# Minibinder variants against a Prolixibacter protein

The target was the dinitrogenase iron-molybdenum cofactor biosynthesis domain-containing protein from Prolixibacter.

Target sequence: MKSNLRFALAVNAQHLFEPRYFGDAEKFLLYDYREGEIAFCKELTNPAKSSHHSFATGSEEKAGLLTELFTSEKVDVLVSKKFGGNLKRVNRHFIPVIIMQDSPEEALEIMQKHIHWLMEERHKDPDSFQLFQINQGILKTSVRQDKPLHRNMFF

Starting minibinder: NPDIINGVDMREYERNLRAEYAEELEEAKEAGIYSPEYEAEVRRQEPRQVEQFKEEIDPSSPNI

All structures and binding outcomes here were computed predictions, with no experiments behind them.

## Q52→V

The Q52→V variant, set against the starting design, was predicted to be a far weaker binder. Q52, in the binder's second helix, had rested against target M100. The shorter, β-branched valine may have lacked the reach or suited the helix poorly, but no reliable pose emerged to check either idea.

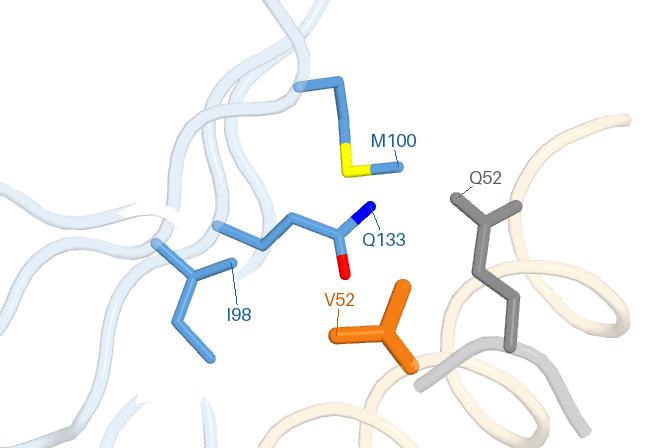
Q52→V near target I98, M100 and Q133, with the old side chain gray, the new one orange and target residues blue. In every panel, a dashed line is a polar contact in that particular model; some don't hold up in repeat predictions, and the text doesn't count them.

## I64→Q

Following I64→Q, the complex showed impaired predicted binding. The binder's C-terminal isoleucine had nestled among target F22, A63, L66, N86 and V90. A long polar amide probably suited this largely hydrophobic patch poorly, although the variant's placement was uncertain.

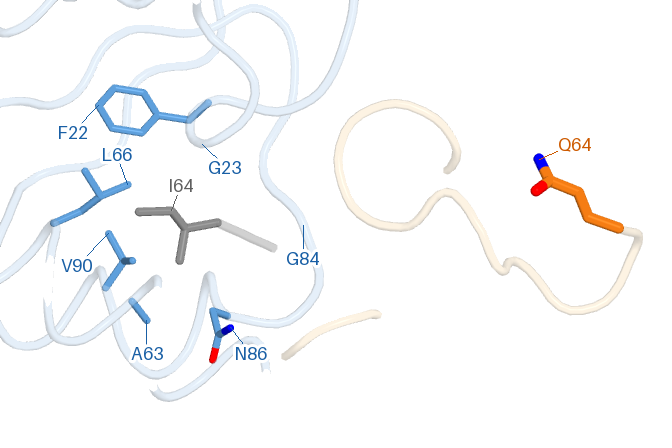
I64→Q laid onto the earlier pose, among target F22, A63, L66 and V90.

## P62→H/N63→V

For the P62→H/N63→V variant, the interface was modelled to bind worse. In the binder's tail, the P62 backbone had hydrogen-bonded to target N86, while N63 bonded to target D24 and the backbone of G85 and N86. Valine's side chain cannot form hydrogen bonds, but with two mutations and no dependable pose, the cause remained open.

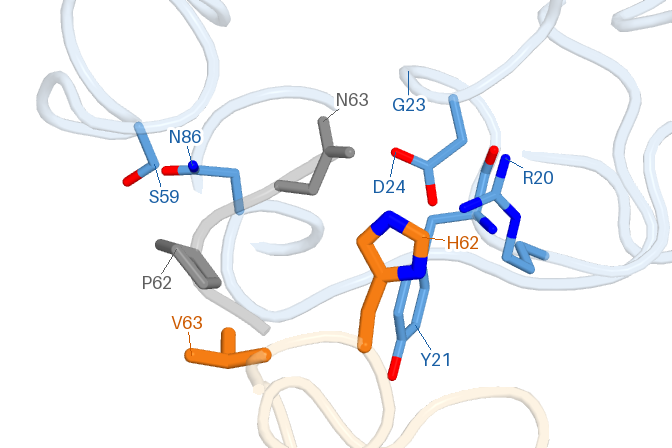
P62→H/N63→V laid onto the earlier pose, near target Y21, D24 and N86.

## V8→Y/I64→T

The predicted binding verdict for V8→Y/I64→T was steady, and the starting design remained the running best. Binder loop position 8 only grazed the target with either residue. The pose shifted, and T64 left the hydrophobic patch to meet target Y21 and make a backbone hydrogen bond to N86. Binder N6 and G7 lost their bonds to target G84 and R144, while Q49 gained bonds to target Q133 and N135, perhaps compensating.

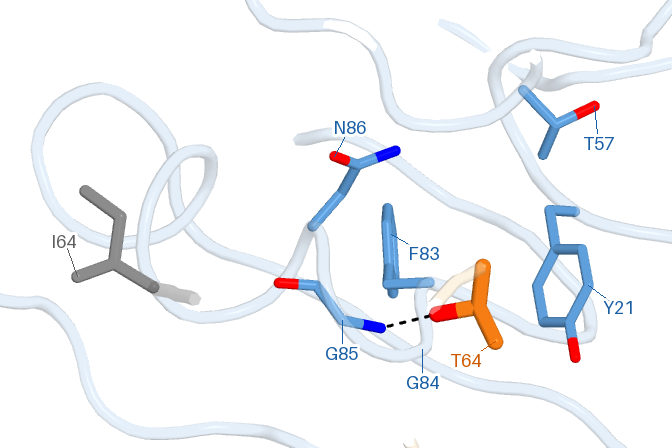
I64→T near target Y21 and N86, with the old binder laid onto the new pose.

## P59→A

For binding to the target, P59→A was predicted to be detrimental. This tail proline had only brushed target G85, and the variant could not be placed reliably, so contacts did not explain the loss. The proline ring may have helped hold the tail in shape.

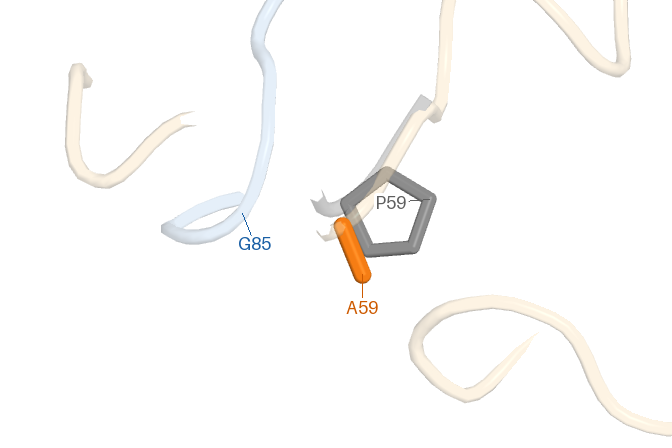
P59→A beside target G85.

## N16→H/D58→L

Set against the running best, N16→H/D58→L was a far weaker binder in the prediction. N16, in the first helix, had touched target L139 and hydrogen-bonded to the K140 backbone. D58, in the tail, had lain loosely near target Y21 and F83 to G85. No trustworthy pose resulted, and the two effects could not be separated.

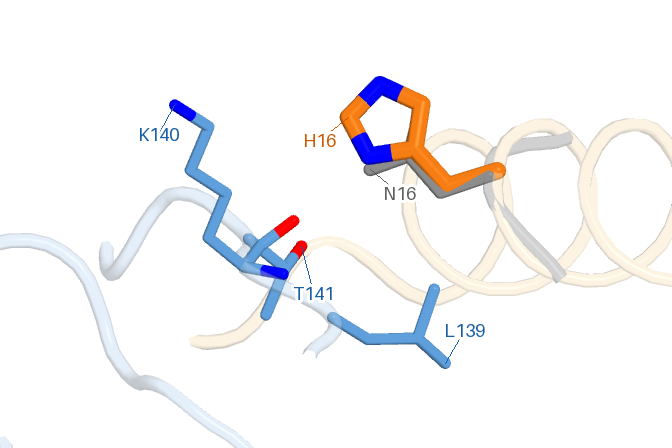
N16→H laid onto the earlier pose, near target L139, K140 and T141.

## E56→Q

Following E56→Q, the complex showed improved predicted binding, and this variant became the running best. The second-helix residue kept its contacts with target F83, I98 and Q133 and added hydrogen bonds to the backbone of target K81 and I99. Unlike glutamate, glutamine can donate to backbone carbonyls, which likely explained the gain. Elsewhere, binder Q49 and D58 gained bonds to target N135 and Y21, while E12 lost those to target T141 and the S142 backbone.

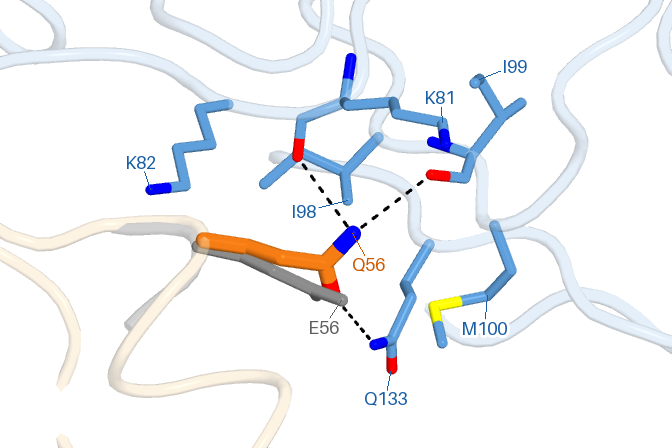
E56→Q among target K81, I98, I99 and Q133.

## P59→K/N63→R

With P59→K/N63→R, the interface was predicted to bind worse. Binder K59 settled against target G85. R63 still touched target Y21 but gave up asparagine's hydrogen bonds to D24, K62, G85 and N86. It also brought a positive charge close to target K62, a plausible further penalty.

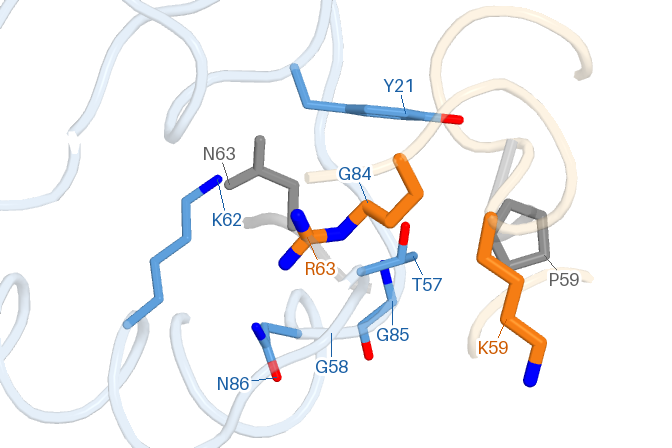
P59→K/N63→R near target Y21, K62 and G85, with the old binder laid onto the new pose.

## N6→V/N63→R

The computed verdict for N6→V/N63→R was worsened binding. In the binder's N-terminal loop, V6 lay against target G85 and L87 but lost the bond to the G84 backbone. R63 kept its backbone pairing this time, yet again lacked bonds to target D24 and K62. That shared loss suggested asparagine fitted better, though N63 was never mutated alone.

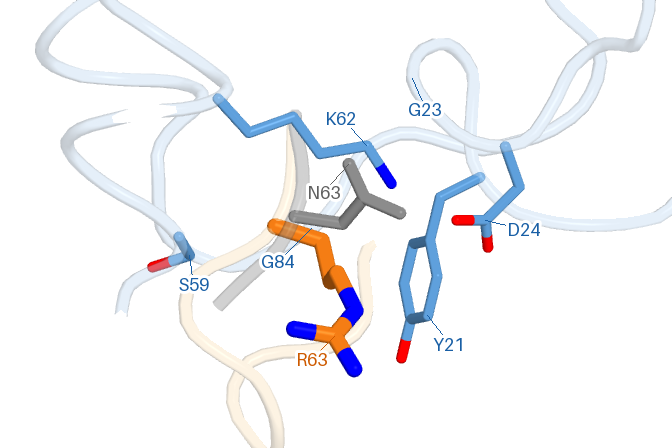
N63→R near target Y21, D24 and K62.

## N16→D

For predicted binding, N16→D was neutral and was not kept. Aspartate lost the bond to the target K140 backbone and only skimmed L139, and binder E12 lost its bond to target S142. New packing of binder V8 and F53 against target T141 and I98 may have offset this.

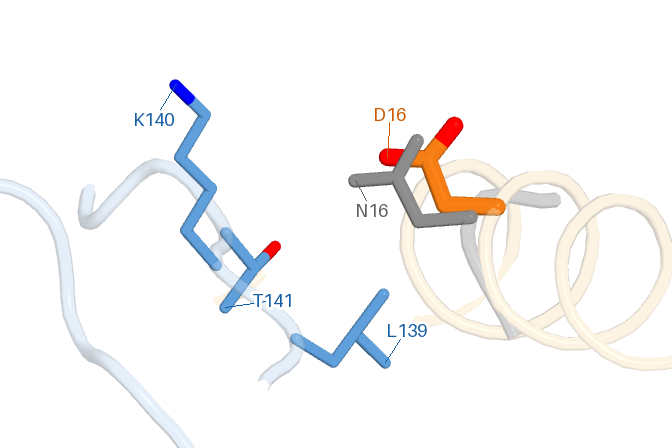
N16→D beside target L139, K140 and T141.

## I4→V

The I4→V variant was modelled as equivalent to the running best and was not adopted. Shortening this loop side chain loosened its contact with target R144, which apparently contributed little.

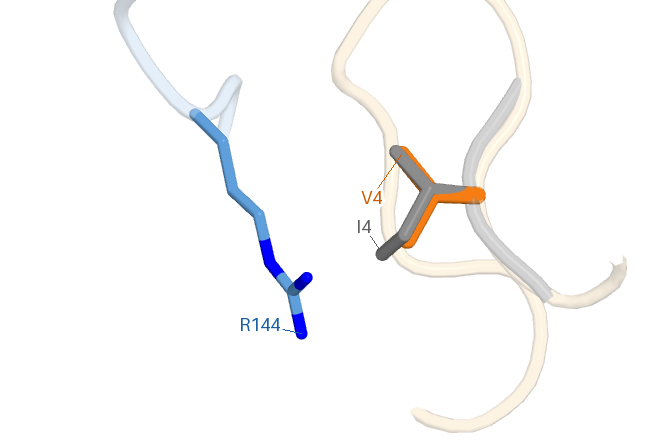
I4→V beside target R144.

## Q56→E/S61→A

After Q56→E/S61→A, the complex showed impaired computed binding. In the tail, A61 preserved serine's contacts with target Y21 and G85. E56 touched target K82 but lost the bonds to the K81 and I99 backbone, and binder N16, Q49 and Q52 also shed contacts. Given the earlier E56→Q result, the reversion was the likelier cause.

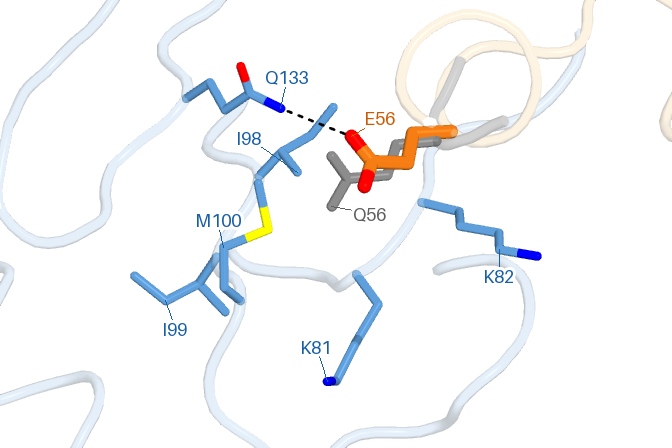
Q56→E among target K81, K82, I98 and I99.

## L17→F/E20→L

For L17→F/E20→L, the interface was expected to bind no differently, and the running best stood. Both first-helix positions faced target L139: F17 maintained that packing, whereas L20 made only glancing contact. Binder Q49 and Q56 lost their bonds to target Q133 without evident net cost.

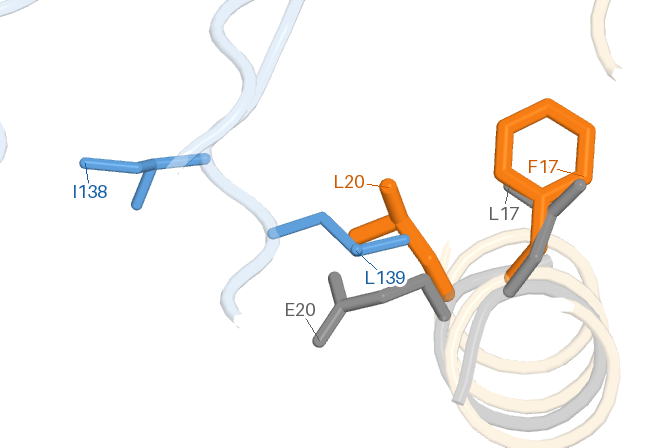
L17→F/E20→L near target I138 and L139.

## D58→L

The verdict on D58→L was worsened predicted binding. The backbone bond from this tail position to target Y21 survived, and binder S60 gained a bond to the same tyrosine. Q56 lost its bond to target Q133, but the previous variant had tolerated that, so the contacts offered no clear explanation.

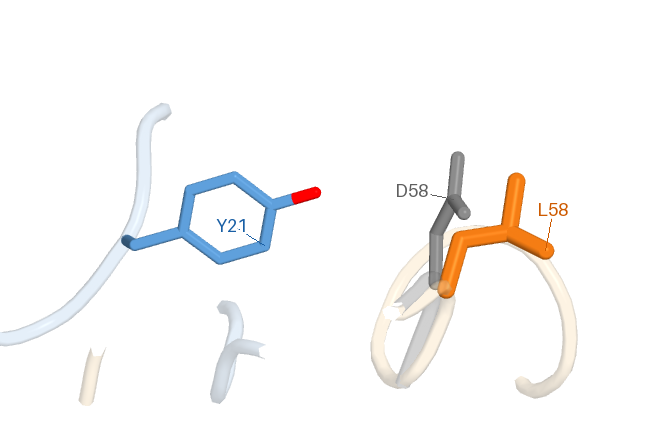
D58→L beside target Y21.

## E20→Q/E24→R

For binding to the target, E20→Q/E24→R was predicted to be highly beneficial, and both mutations joined Q56 in the running best. Q20 stayed against target L139 and added hydrogen bonds to N135 and the I138 backbone. One helical turn along, R24 bonded to target Q136, where glutamate had made no lasting contact. Binder Q49 also gained packing against target M100 and N135. Extending the first helix's polar contacts onto this target loop probably drove the gain, though neither mutation was tested alone.

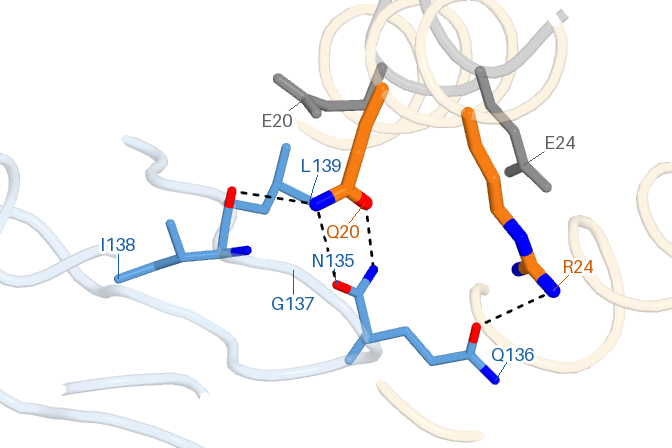
E20→Q/E24→R along target N135, Q136, I138 and L139.

## D3→F/Q45→E

Set against the running best, D3→F/Q45→E was a stronger predicted binder and replaced it. Loop position 3 made no stable target contact before or after, and E45, in the second helix, only just reached target Q136. Binder E12 regained its bond to the target S142 backbone, but the mutated residues' own contacts did not account for the improvement.

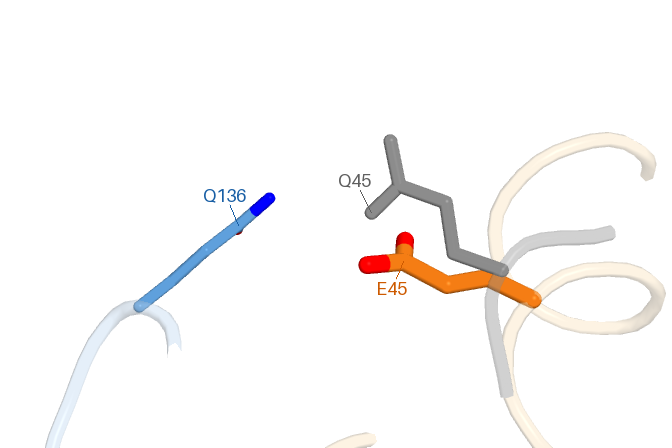
Q45→E near target Q136.

## Q49→Y/F53→S

Following Q49→Y/F53→S, the complex showed severely impaired predicted binding. These second-helix residues had packed against target N135 and L131, respectively. Serine may have removed hydrophobic support, or tyrosine may have crowded the site; the pose was too uncertain to tell.

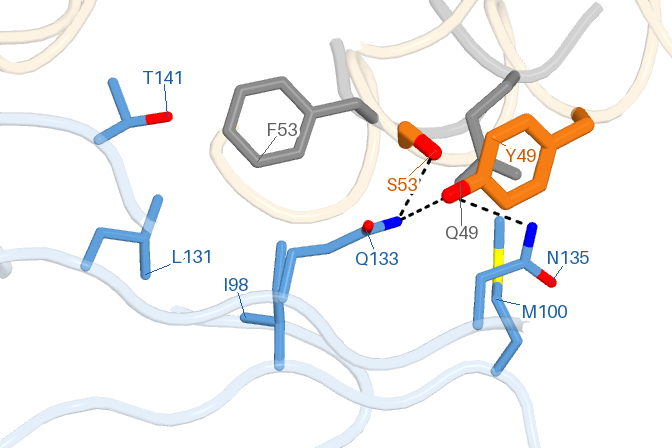
Q49→Y/F53→S near target L131, Q133 and N135.

## The resulting design

The best design overall carried D3→F/E20→Q/E24→R/Q45→E/E56→Q. It was predicted to bind far better than the start, with a confidently modelled interface.

Final sequence: NPFIINGVDMREYERNLRAQYAERLEEAKEAGIYSPEYEAEVRREEPRQVEQFKEQIDPSSPNI

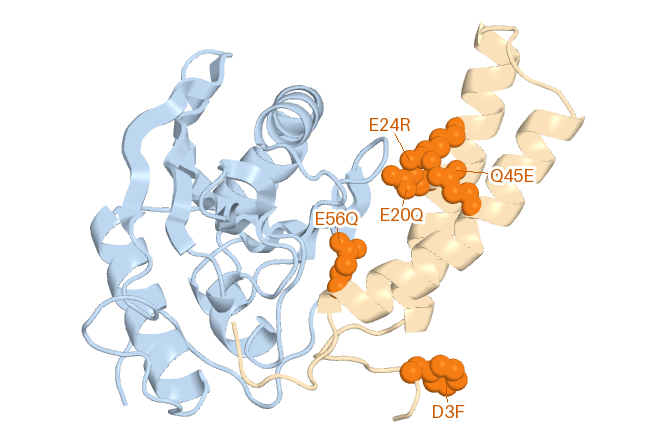
The final complex, with the target pale blue, the binder pale orange and side chains that differ from the start as orange spheres.

## What this target wants from a binder

The predictions favored hydrogen-bond donors facing the target's exposed backbone and polar loop. The clearest case was binder Q56 against target K81 and I99, and the largest gain came from the Q20/R24 pair against target N135, Q136 and I138. Around these, the best model packed hydrophobic Y13 and L17 against target L139, F53 against target L131, and the long Q49 and Q52 side chains against target N135 and M100. In the binder's tail, the predictions favored keeping D58, P59 and a small amide at 63, with I64 occupying the target's hydrophobic patch.

The tested changes at binder positions 4, 8 and 17 were tolerated, as were aspartate at 16 and, alongside Y8, threonine at 64. The predictions argued against valine at 52, glutamate at 56, leucine at 58, alanine at 59 and glutamine at 64. On the evidence of paired mutations only, they also disfavored valine or arginine at 63, and Y49 together with S53.